# Mutating a minibinder against sarcosine oxidase subunit gamma

The binder covers a surface made mostly of strands and loops on the gamma subunit of sarcosine oxidase from Alphaproteobacteria. Nonpolar side chains lie there among charged groups and exposed backbone.

Target sequence: MLLANHPLLGKIIPGDTASRLSIRAAEDTARFSLRIAPAAVEAAGAAFGSPLPTRIGGLVESGGRAALQLGPDEWMLTAPVAESDGIAESFAALQEPHSLVDTGHREVAILVEGEAAALALRSAIAFDIEAMAVGSGCRTLFDKAQIVLVREDKNRFRIEVWRSFADHVWGLLHAVSREIALGI

The starting binder, with three helices and 72 residues: GNQELLDFAANMAFQYKYVNEPYNPDFEDEDDFVDFMSEKLKEQVEDLGYDLDDFKEALKEVWKKYKEYFLK

This is the structural model for those sequences.
């Protein structure tokens, strides 16, 4: 039996009525950072097996695969772990100039859910979380750690963070959940 | 460093343009863009330990590089 050395393995702060907030490590996924010219976005979608968004901050999800546009020529791609090799092979055959970097071993995701989710995130993220559109994402800072933040639904956020910063981000979220539960 | 501040400025500009609601309008020129972004983010910039004038210079570089994304 092979055990993964996951920094947040099994960590959860279950939701309750006092905090109105649940926080957990997300299940692992394949992750890639794609850079390609915007003109080639349709070809990239064909290689990925799912359409890519054409608006910065846009998220497209299809068939368990997801793509988020982080900048003019940059997308974050996610997929089931089992599909990682097939995706890498498809991009290796892609003729259009591009860079595809496997980031799955370097990052983890944290799910932040509940009526207090935006409030909790506001404690460490400098911009107005409540104004963030549902179905969008961006690269930003959580305290001083770079993250990718996705608003999956009104009260559900996903944080993608480098494994080396995961305990820091988790610790701040845990502290703020306690503060919210205590009303301070 | 300067690159970190430039990256922050670019990410925030794209976020306010495309991610935050209500959707922000296109900007008429560089001064309009710099004024809007610096006003929106001055407290955050200072909390992160950056000089506001350095941030405004970073915003000018963002405009220079990405003008077609922000210009009316």

All structures and binding outcomes here are computed, and none is measured. Each variant is made from, and compared with, the current lead, initially the starting binder. Residues belong to the binder unless marked as the target's.

## Tyr18Asp and Glu21Leu

Tyr18, in helix 1, touches target Arg55 and Ile56, and its backbone hydrogen-bonds to that arginine. Loop residue Glu21 pairs backbones with target Ala131. If we make both mutations, do we lose predicted affinity?

Prediction: Yes, affinity falls. Both positions keep their packing partners but lose their hydrogen bonds, suggesting a shifted backbone.

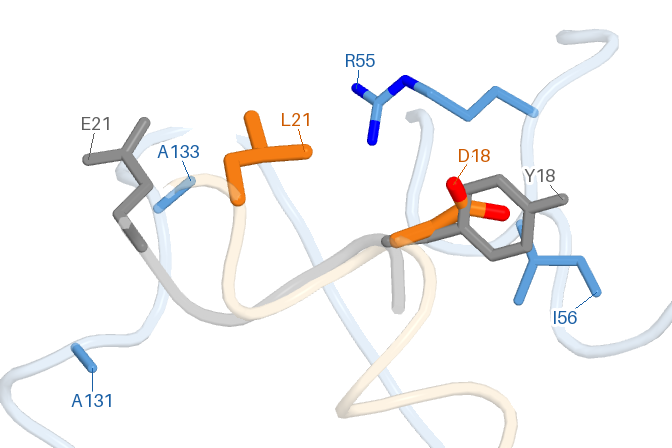
Tyr18Asp and Glu21Leu (old side chains gray, new orange) beside target Arg55, Ile56 and Ala131 (blue). Throughout, dashed lines are the polar contacts of just the one model drawn; the text follows the consensus of the predictions, so the two can differ.

## Gln15Arg and Tyr18Glu

In helix 1, Gln15 lies against target Phe127 and Cys138, and Tyr18 against target Arg55 and Ile56. Are these mutations harmful or helpful to the complex?

Prediction: Very harmful. No reliable binding arrangement emerges. Charges may be poorly tolerated against these partly nonpolar surfaces.

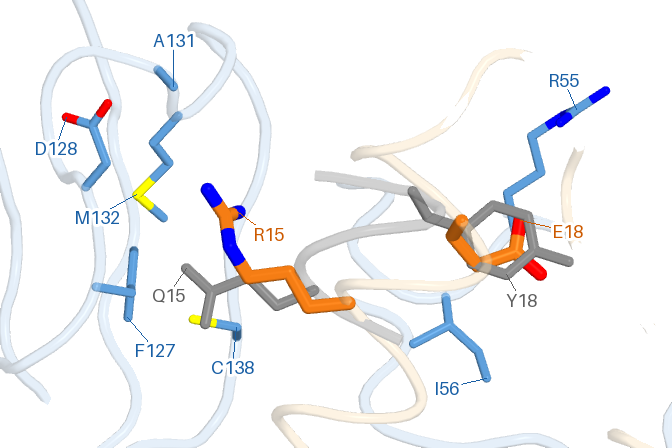
Gln15Arg and Tyr18Glu with target Arg55, Ile56, Phe127 and Cys138.

## Phe14Met and Leu48Phe

Phe14, in helix 1, covers target Ile56 and Pro72, while Leu48, in helix 2, meets target Leu141. What's the verdict on this pair?

Prediction: Unfavorable, with much weaker binding. The binder's placement becomes uncertain. Losing one ring or crowding in another could be responsible.

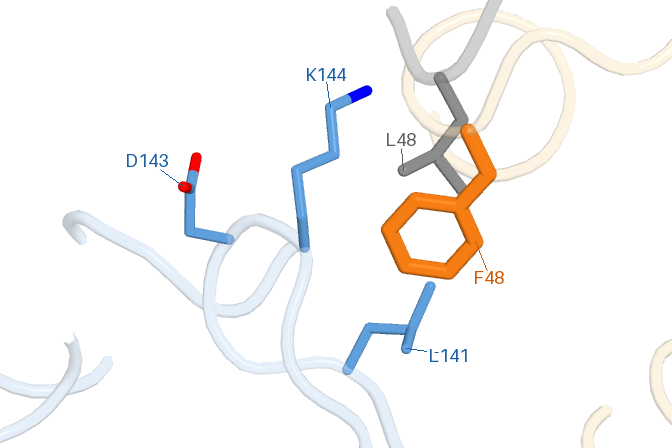
Leu48Phe with target Leu141, Asp143 and Lys144.

## Phe14His

Here only Phe14, the partner of target Ile56 and Pro72, changes. At a best estimate, does histidine strengthen, weaken or preserve binding?

Prediction: It greatly weakens it, leaving no dependable bound structure. A smaller, polar ring probably suits this hydrophobic patch poorly.

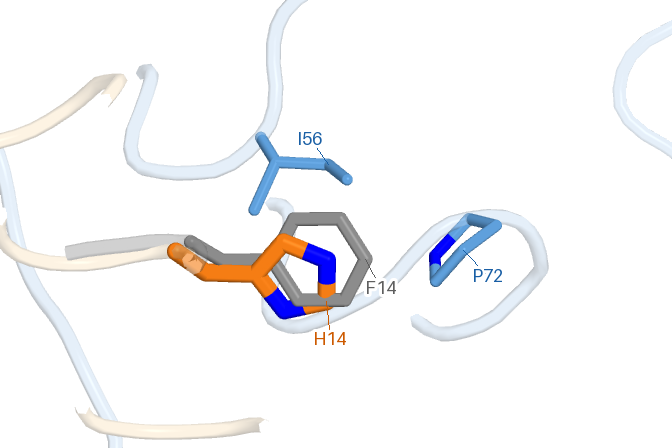
Phe14His with target Ile56 and Pro72.

## Phe14Val and Tyr23His

Phe14 rests on target Ile56 and Pro72, whereas loop residue Tyr23 has no lasting contact. Do these mutations cost predicted affinity?

Prediction: Yes, affinity falls sharply, and the contacts cannot be trusted. Valine's short reach is a plausible cause, though Tyr23His may contribute.

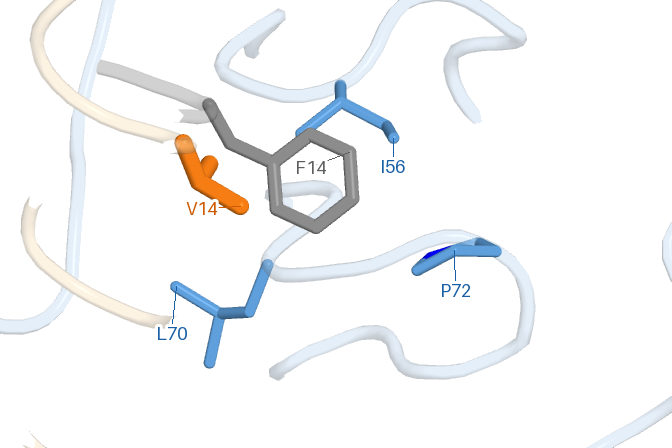
Phe14Val with target Ile56, Leu70 and Pro72.

## Tyr18Trp and Glu21Asp

Tyr18 contacts target Arg55 and Ile56, and Glu21 contacts target Ala131 and Ala133. Do a larger ring and a shorter acid harm or help?

Prediction: They harm the complex severely, and it has no well-defined geometry. Both mutations preserve chemical class, so the problem may be shape.

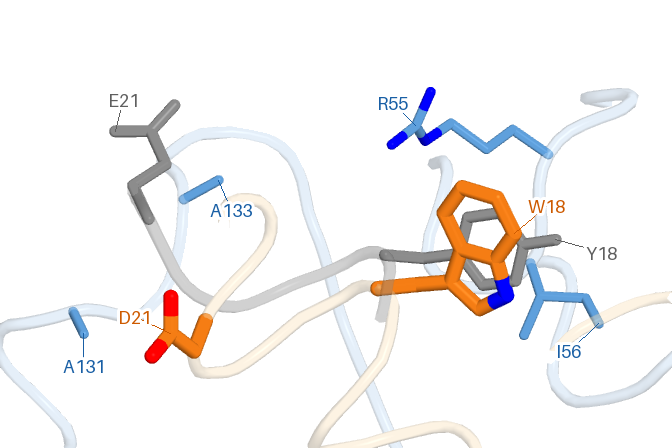
Tyr18Trp and Glu21Asp with target Arg55, Ile56, Ala131 and Ala133.

## Lys17Arg and Asn20Gln

Lys17, in helix 1, grazes target Arg55, and loop residue Asn20 touches target Ala131. What's the verdict on these mutations?

Prediction: Favorable, as binding improves. Arg17 makes no steady contact, while Gln20 reaches target Phe127. Glutamine's extra length may help, although its effect is not isolated. This variant becomes the current lead.

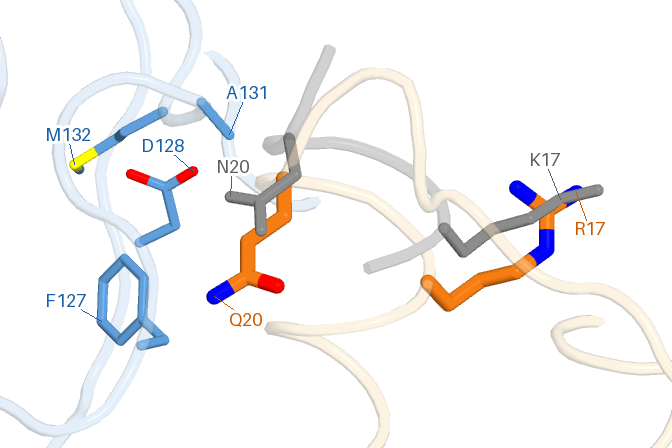
Asn20Gln and Lys17Arg with target Phe127, Asp128 and Ala131.

## Met12Glu

Met12, in helix 1, only brushes target Thr140. Is glutamate expected to strengthen, weaken or preserve binding?

Prediction: It strengthens it, by this estimate. Glu12 hydrogen-bonds to target Thr140, so the gain likely comes from giving that polar site a partner. The mutation joins the current lead.

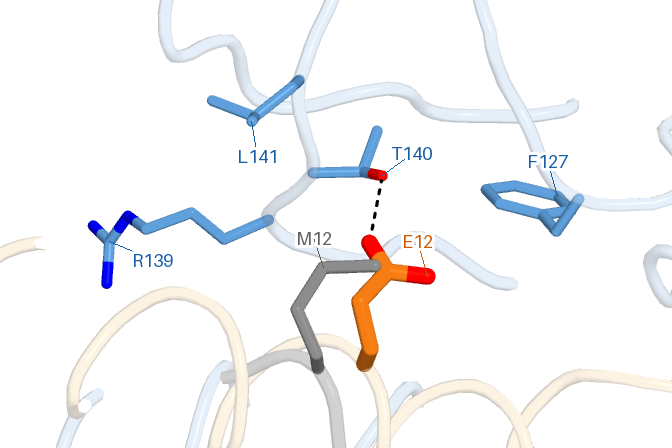
Met12Glu with target Arg139, Thr140 and Leu141.

## Glu12Asp and Gln15Asn

Glu12 bonds to target Thr140, and Gln15 sits against target Phe127 and Cys138. If we shorten both, do we lose predicted affinity?

Prediction: Yes, affinity falls. Asn15 keeps its packing and bonds to the backbone of target Arg139, and Val19 gains target Phe127. Asp12, however, loses its hydrogen bond, which may outweigh those additions.

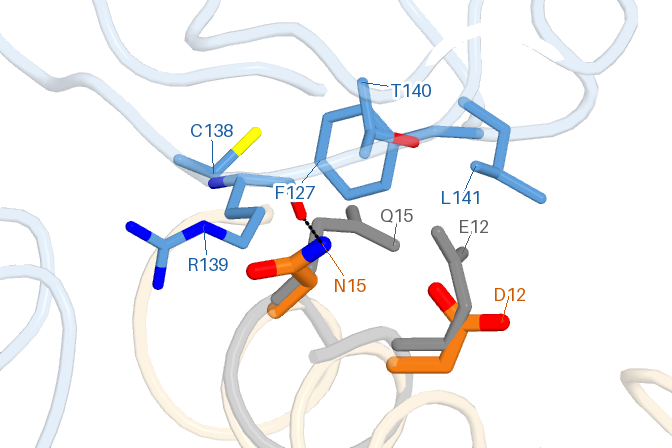
Gln15Asn and Glu12Asp with target Phe127, Cys138, Arg139 and Thr140.

## Gln15Ile and Asn24Lys

Gln15 meets target Phe127 and Cys138, while loop residue Asn24 skims target Arg55. Is this pair harmful or helpful?

Prediction: Helpful. Ile15 keeps the same nonpolar partners and probably matches them better, while Lys24 has no stable contact. Elsewhere, Gln20 bonds to the backbone of target Asp128, Tyr23 meets target Arg55, and Arg17 no longer sits near that like charge. Credit cannot be divided, and both mutations enter the current lead.

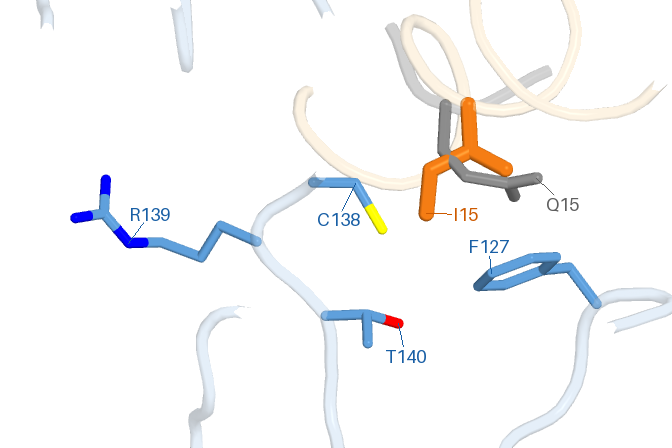
Gln15Ile with target Phe127 and Cys138.

## Tyr18Gln and Val19Leu

Tyr18 covers target Arg55 and Ile56. Its helix neighbor Val19 touches target Met132 and pairs backbones with target Ala133. What's the verdict on changing both?

Prediction: Unfavorable, with far weaker binding. Gln18 bonds instead to target Ser136 and Gly137, Leu19 moves to target Ala131, and Gln20 loses its contacts. Although Glu21 gains a salt bridge to target Arg55, the segment seems to slip out of register.

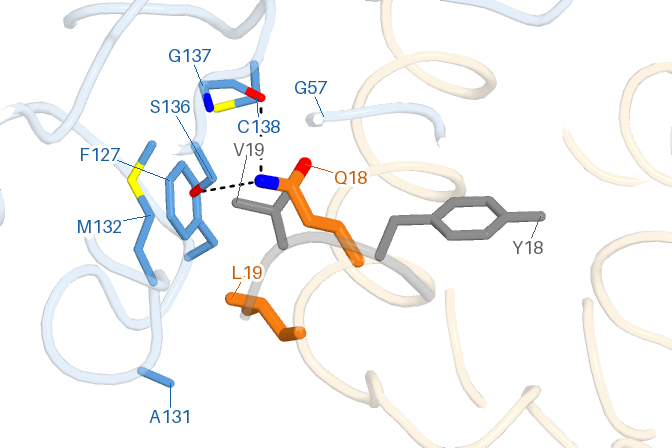
Val19Leu and Tyr18Gln with target Ala131, Met132, Ser136 and Gly137.

## Asn11Trp and Gln20Ile

Asn11, in helix 1, touches target Arg139, and Gln20 engages target Asp128 and Ala131. At a best estimate, is binding strengthened, weakened or preserved?

Prediction: Roughly preserved. Trp11 adds target Thr140, Leu141 and Gln146. Ile20 and Tyr16 meet target Phe127, but the bond to target Asp128 disappears. Gains and losses may cancel, and the current lead stays.

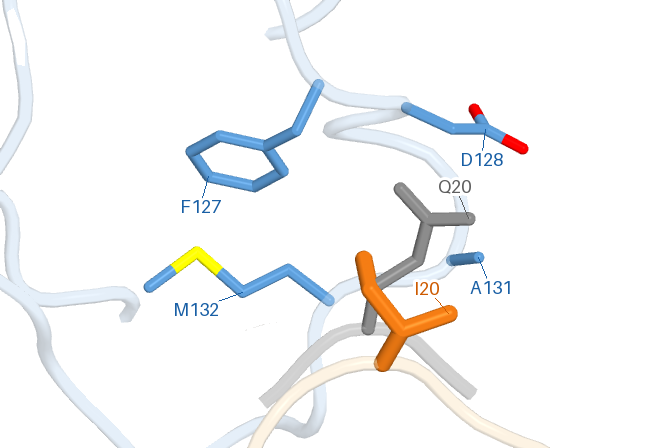
Gln20Ile with target Phe127, Asp128 and Ala131.

## Glu12Ile

Glu12 hydrogen-bonds to target Thr140. If we substitute isoleucine, do we lose predicted affinity?

Prediction: Yes, a great deal. Ile12 leans on target Leu141 instead, and Tyr23 loses its packing against target Arg55. Nonpolar contact apparently cannot replace the hydrogen bond.

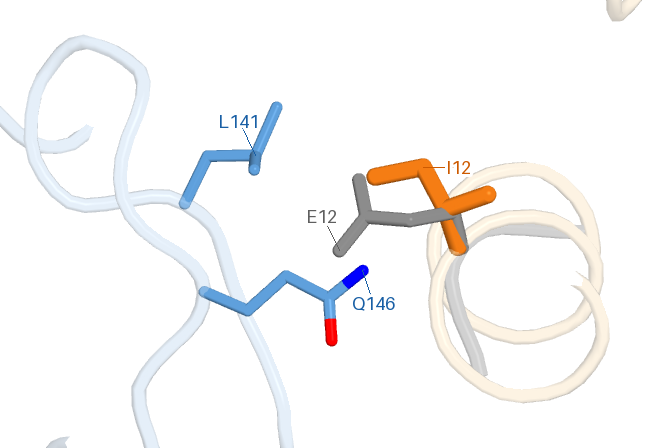
Glu12Ile, with the old binder overlaid on the new pose, beside target Leu141 and Gln146.

## Glu21Gln and Leu48Tyr

Glu21 pairs backbones with target Ala131, and Leu48 now touches target Leu141 and Lys144. Are these mutations harmful or helpful?

Prediction: Neither; they are roughly neutral. Gln21 retains the backbone bond, which needs no charge. Tyr48 adds packing and a hydrogen bond at target Asp143, without evident benefit. Neither mutation is kept.

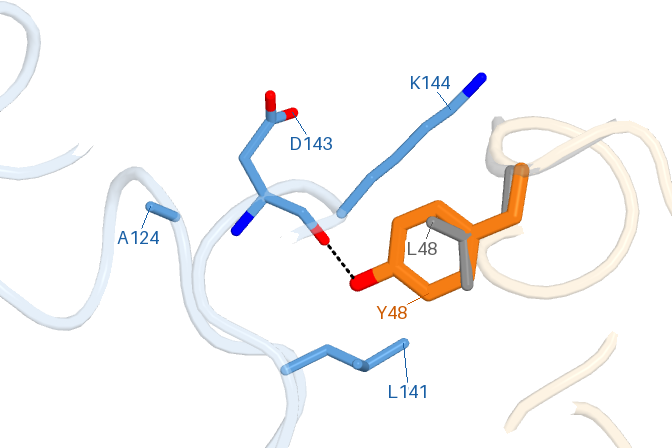
Leu48Tyr with target Leu141, Asp143 and Lys144.

## Glu12Gln and Tyr69Phe

Glu12 bonds to target Thr140, and Tyr69, in helix 3, rests on target Ile56 and Pro72. What's the verdict on removing a charge and a hydroxyl?

Prediction: Neutral, with binding about unchanged. Both replacements keep those contacts, suggesting that position 12 needs reach and hydrogen bonding more than charge. The current lead stands.

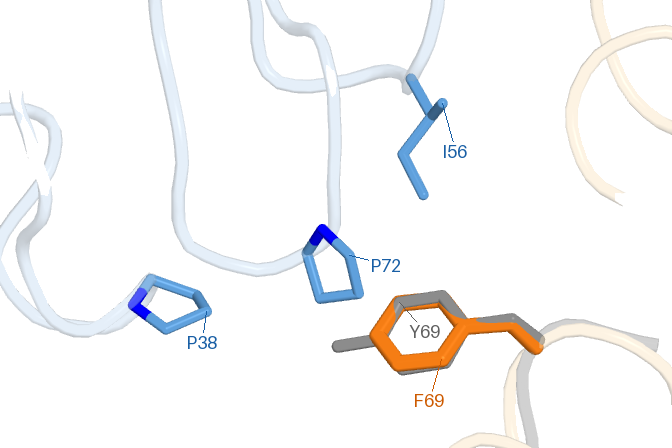
Tyr69Phe with target Pro38, Ile56 and Pro72.

## Val19Gln

Val19 sits against target Met132 and bonds through its backbone to target Ala133. Is glutamine expected to strengthen, weaken or preserve binding?

Prediction: It weakens it. Gln19 turns to target Gly57, Ser136 and Gly137, Gln20 loses its contacts, and Lys24 nears the like-charged target Arg55. New hydrogen bonds from Gln19 may draw the adjoining loop out of place.

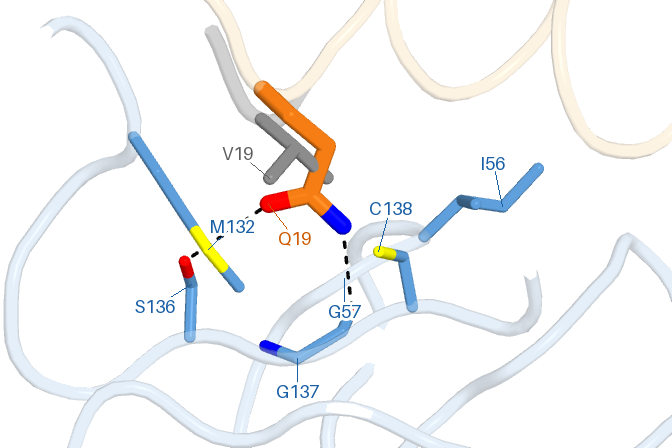
Val19Gln with target Gly57, Met132, Ser136 and Gly137.

## Tyr69Asn

Tyr69 shares target Ile56 and Pro72 with Phe14. If we replace it with asparagine, do we lose predicted affinity?

Prediction: No, affinity is roughly kept. Asn69 scarcely reaches either residue, so this ring's packing appears dispensable. The current lead is unchanged.

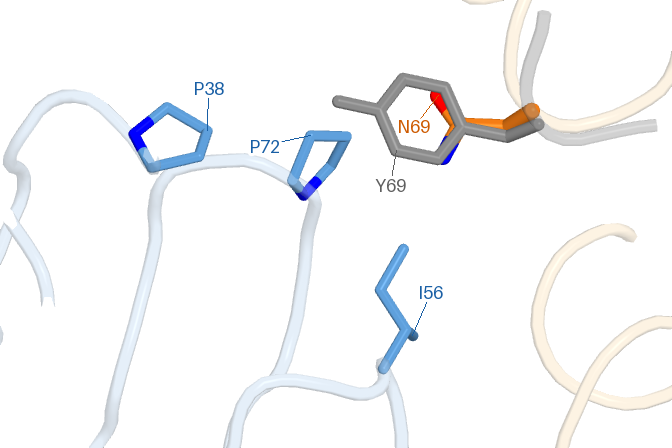
Tyr69Asn with target Pro38, Ile56 and Pro72.

## Gln20Phe

Gln20 touches target Asp128 and Ala131, bonding to the former's backbone. Is phenylalanine harmful or helpful?

Prediction: Harmful. Phe20 lies against target Phe127 and Ala131, while Tyr18 and Tyr23 lose their packing against target Arg55. The missing hydrogen bond and extra bulk may unsettle the loop.

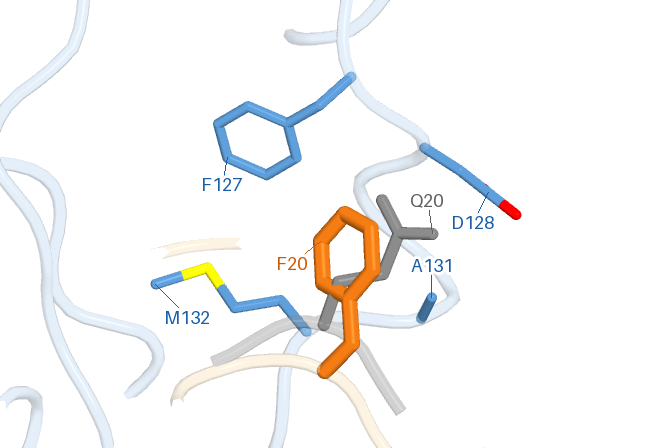
Gln20Phe with target Phe127, Asp128 and Ala131.

## What this target wants from a binder

The best design carries Met12Glu, Gln15Ile, Lys17Arg, Asn20Gln and Asn24Lys. It is predicted to bind far better than the start, with a confidently modelled interface.

Final sequence: GNQELLDFAANEAFIYRYVQEPYKPDFEDEDDFVDFMSEKLKEQVEDLGYDLDDFKEALKEVWKKYKEYFLK

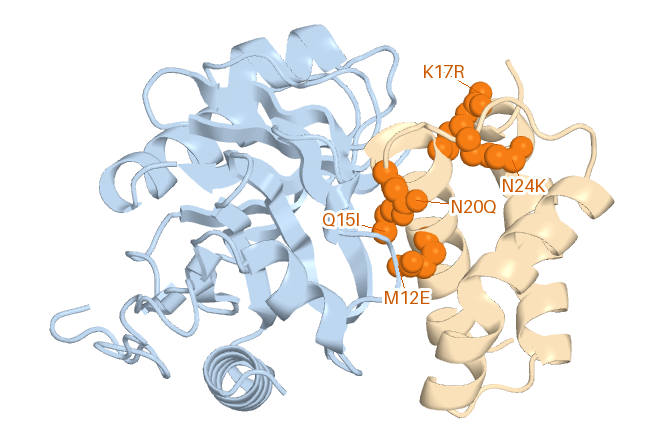
The final complex, with the target pale blue, the binder pale orange and side chains that differ from the start as orange spheres.

The predictions favor an interface carried by helix 1 and the following loop. Single mutations support a long hydrogen-bonding side chain at position 12 for target Thr140, phenylalanine at 14 for target Ile56 and Pro72, compact valine at 19 for target Met132, and glutamine at 20 for the backbone of target Asp128.

Paired mutations suggest, less firmly, nonpolar isoleucine at 15 for target Phe127 and Cys138, tyrosine at 18 for target Arg55 and Ile56, and an intact backbone bond from 21 to target Ala131. Position 69 is tolerant, and 11 and 48 accept larger rings in some combinations.

The predictions disfavor replacing Phe14 or Tyr18, putting aspartate or isoleucine at 12, enlarging Val19, and placing phenylalanine at 20. Added contacts bring no expected gain when they come at the cost of the loop's existing hydrogen bonds.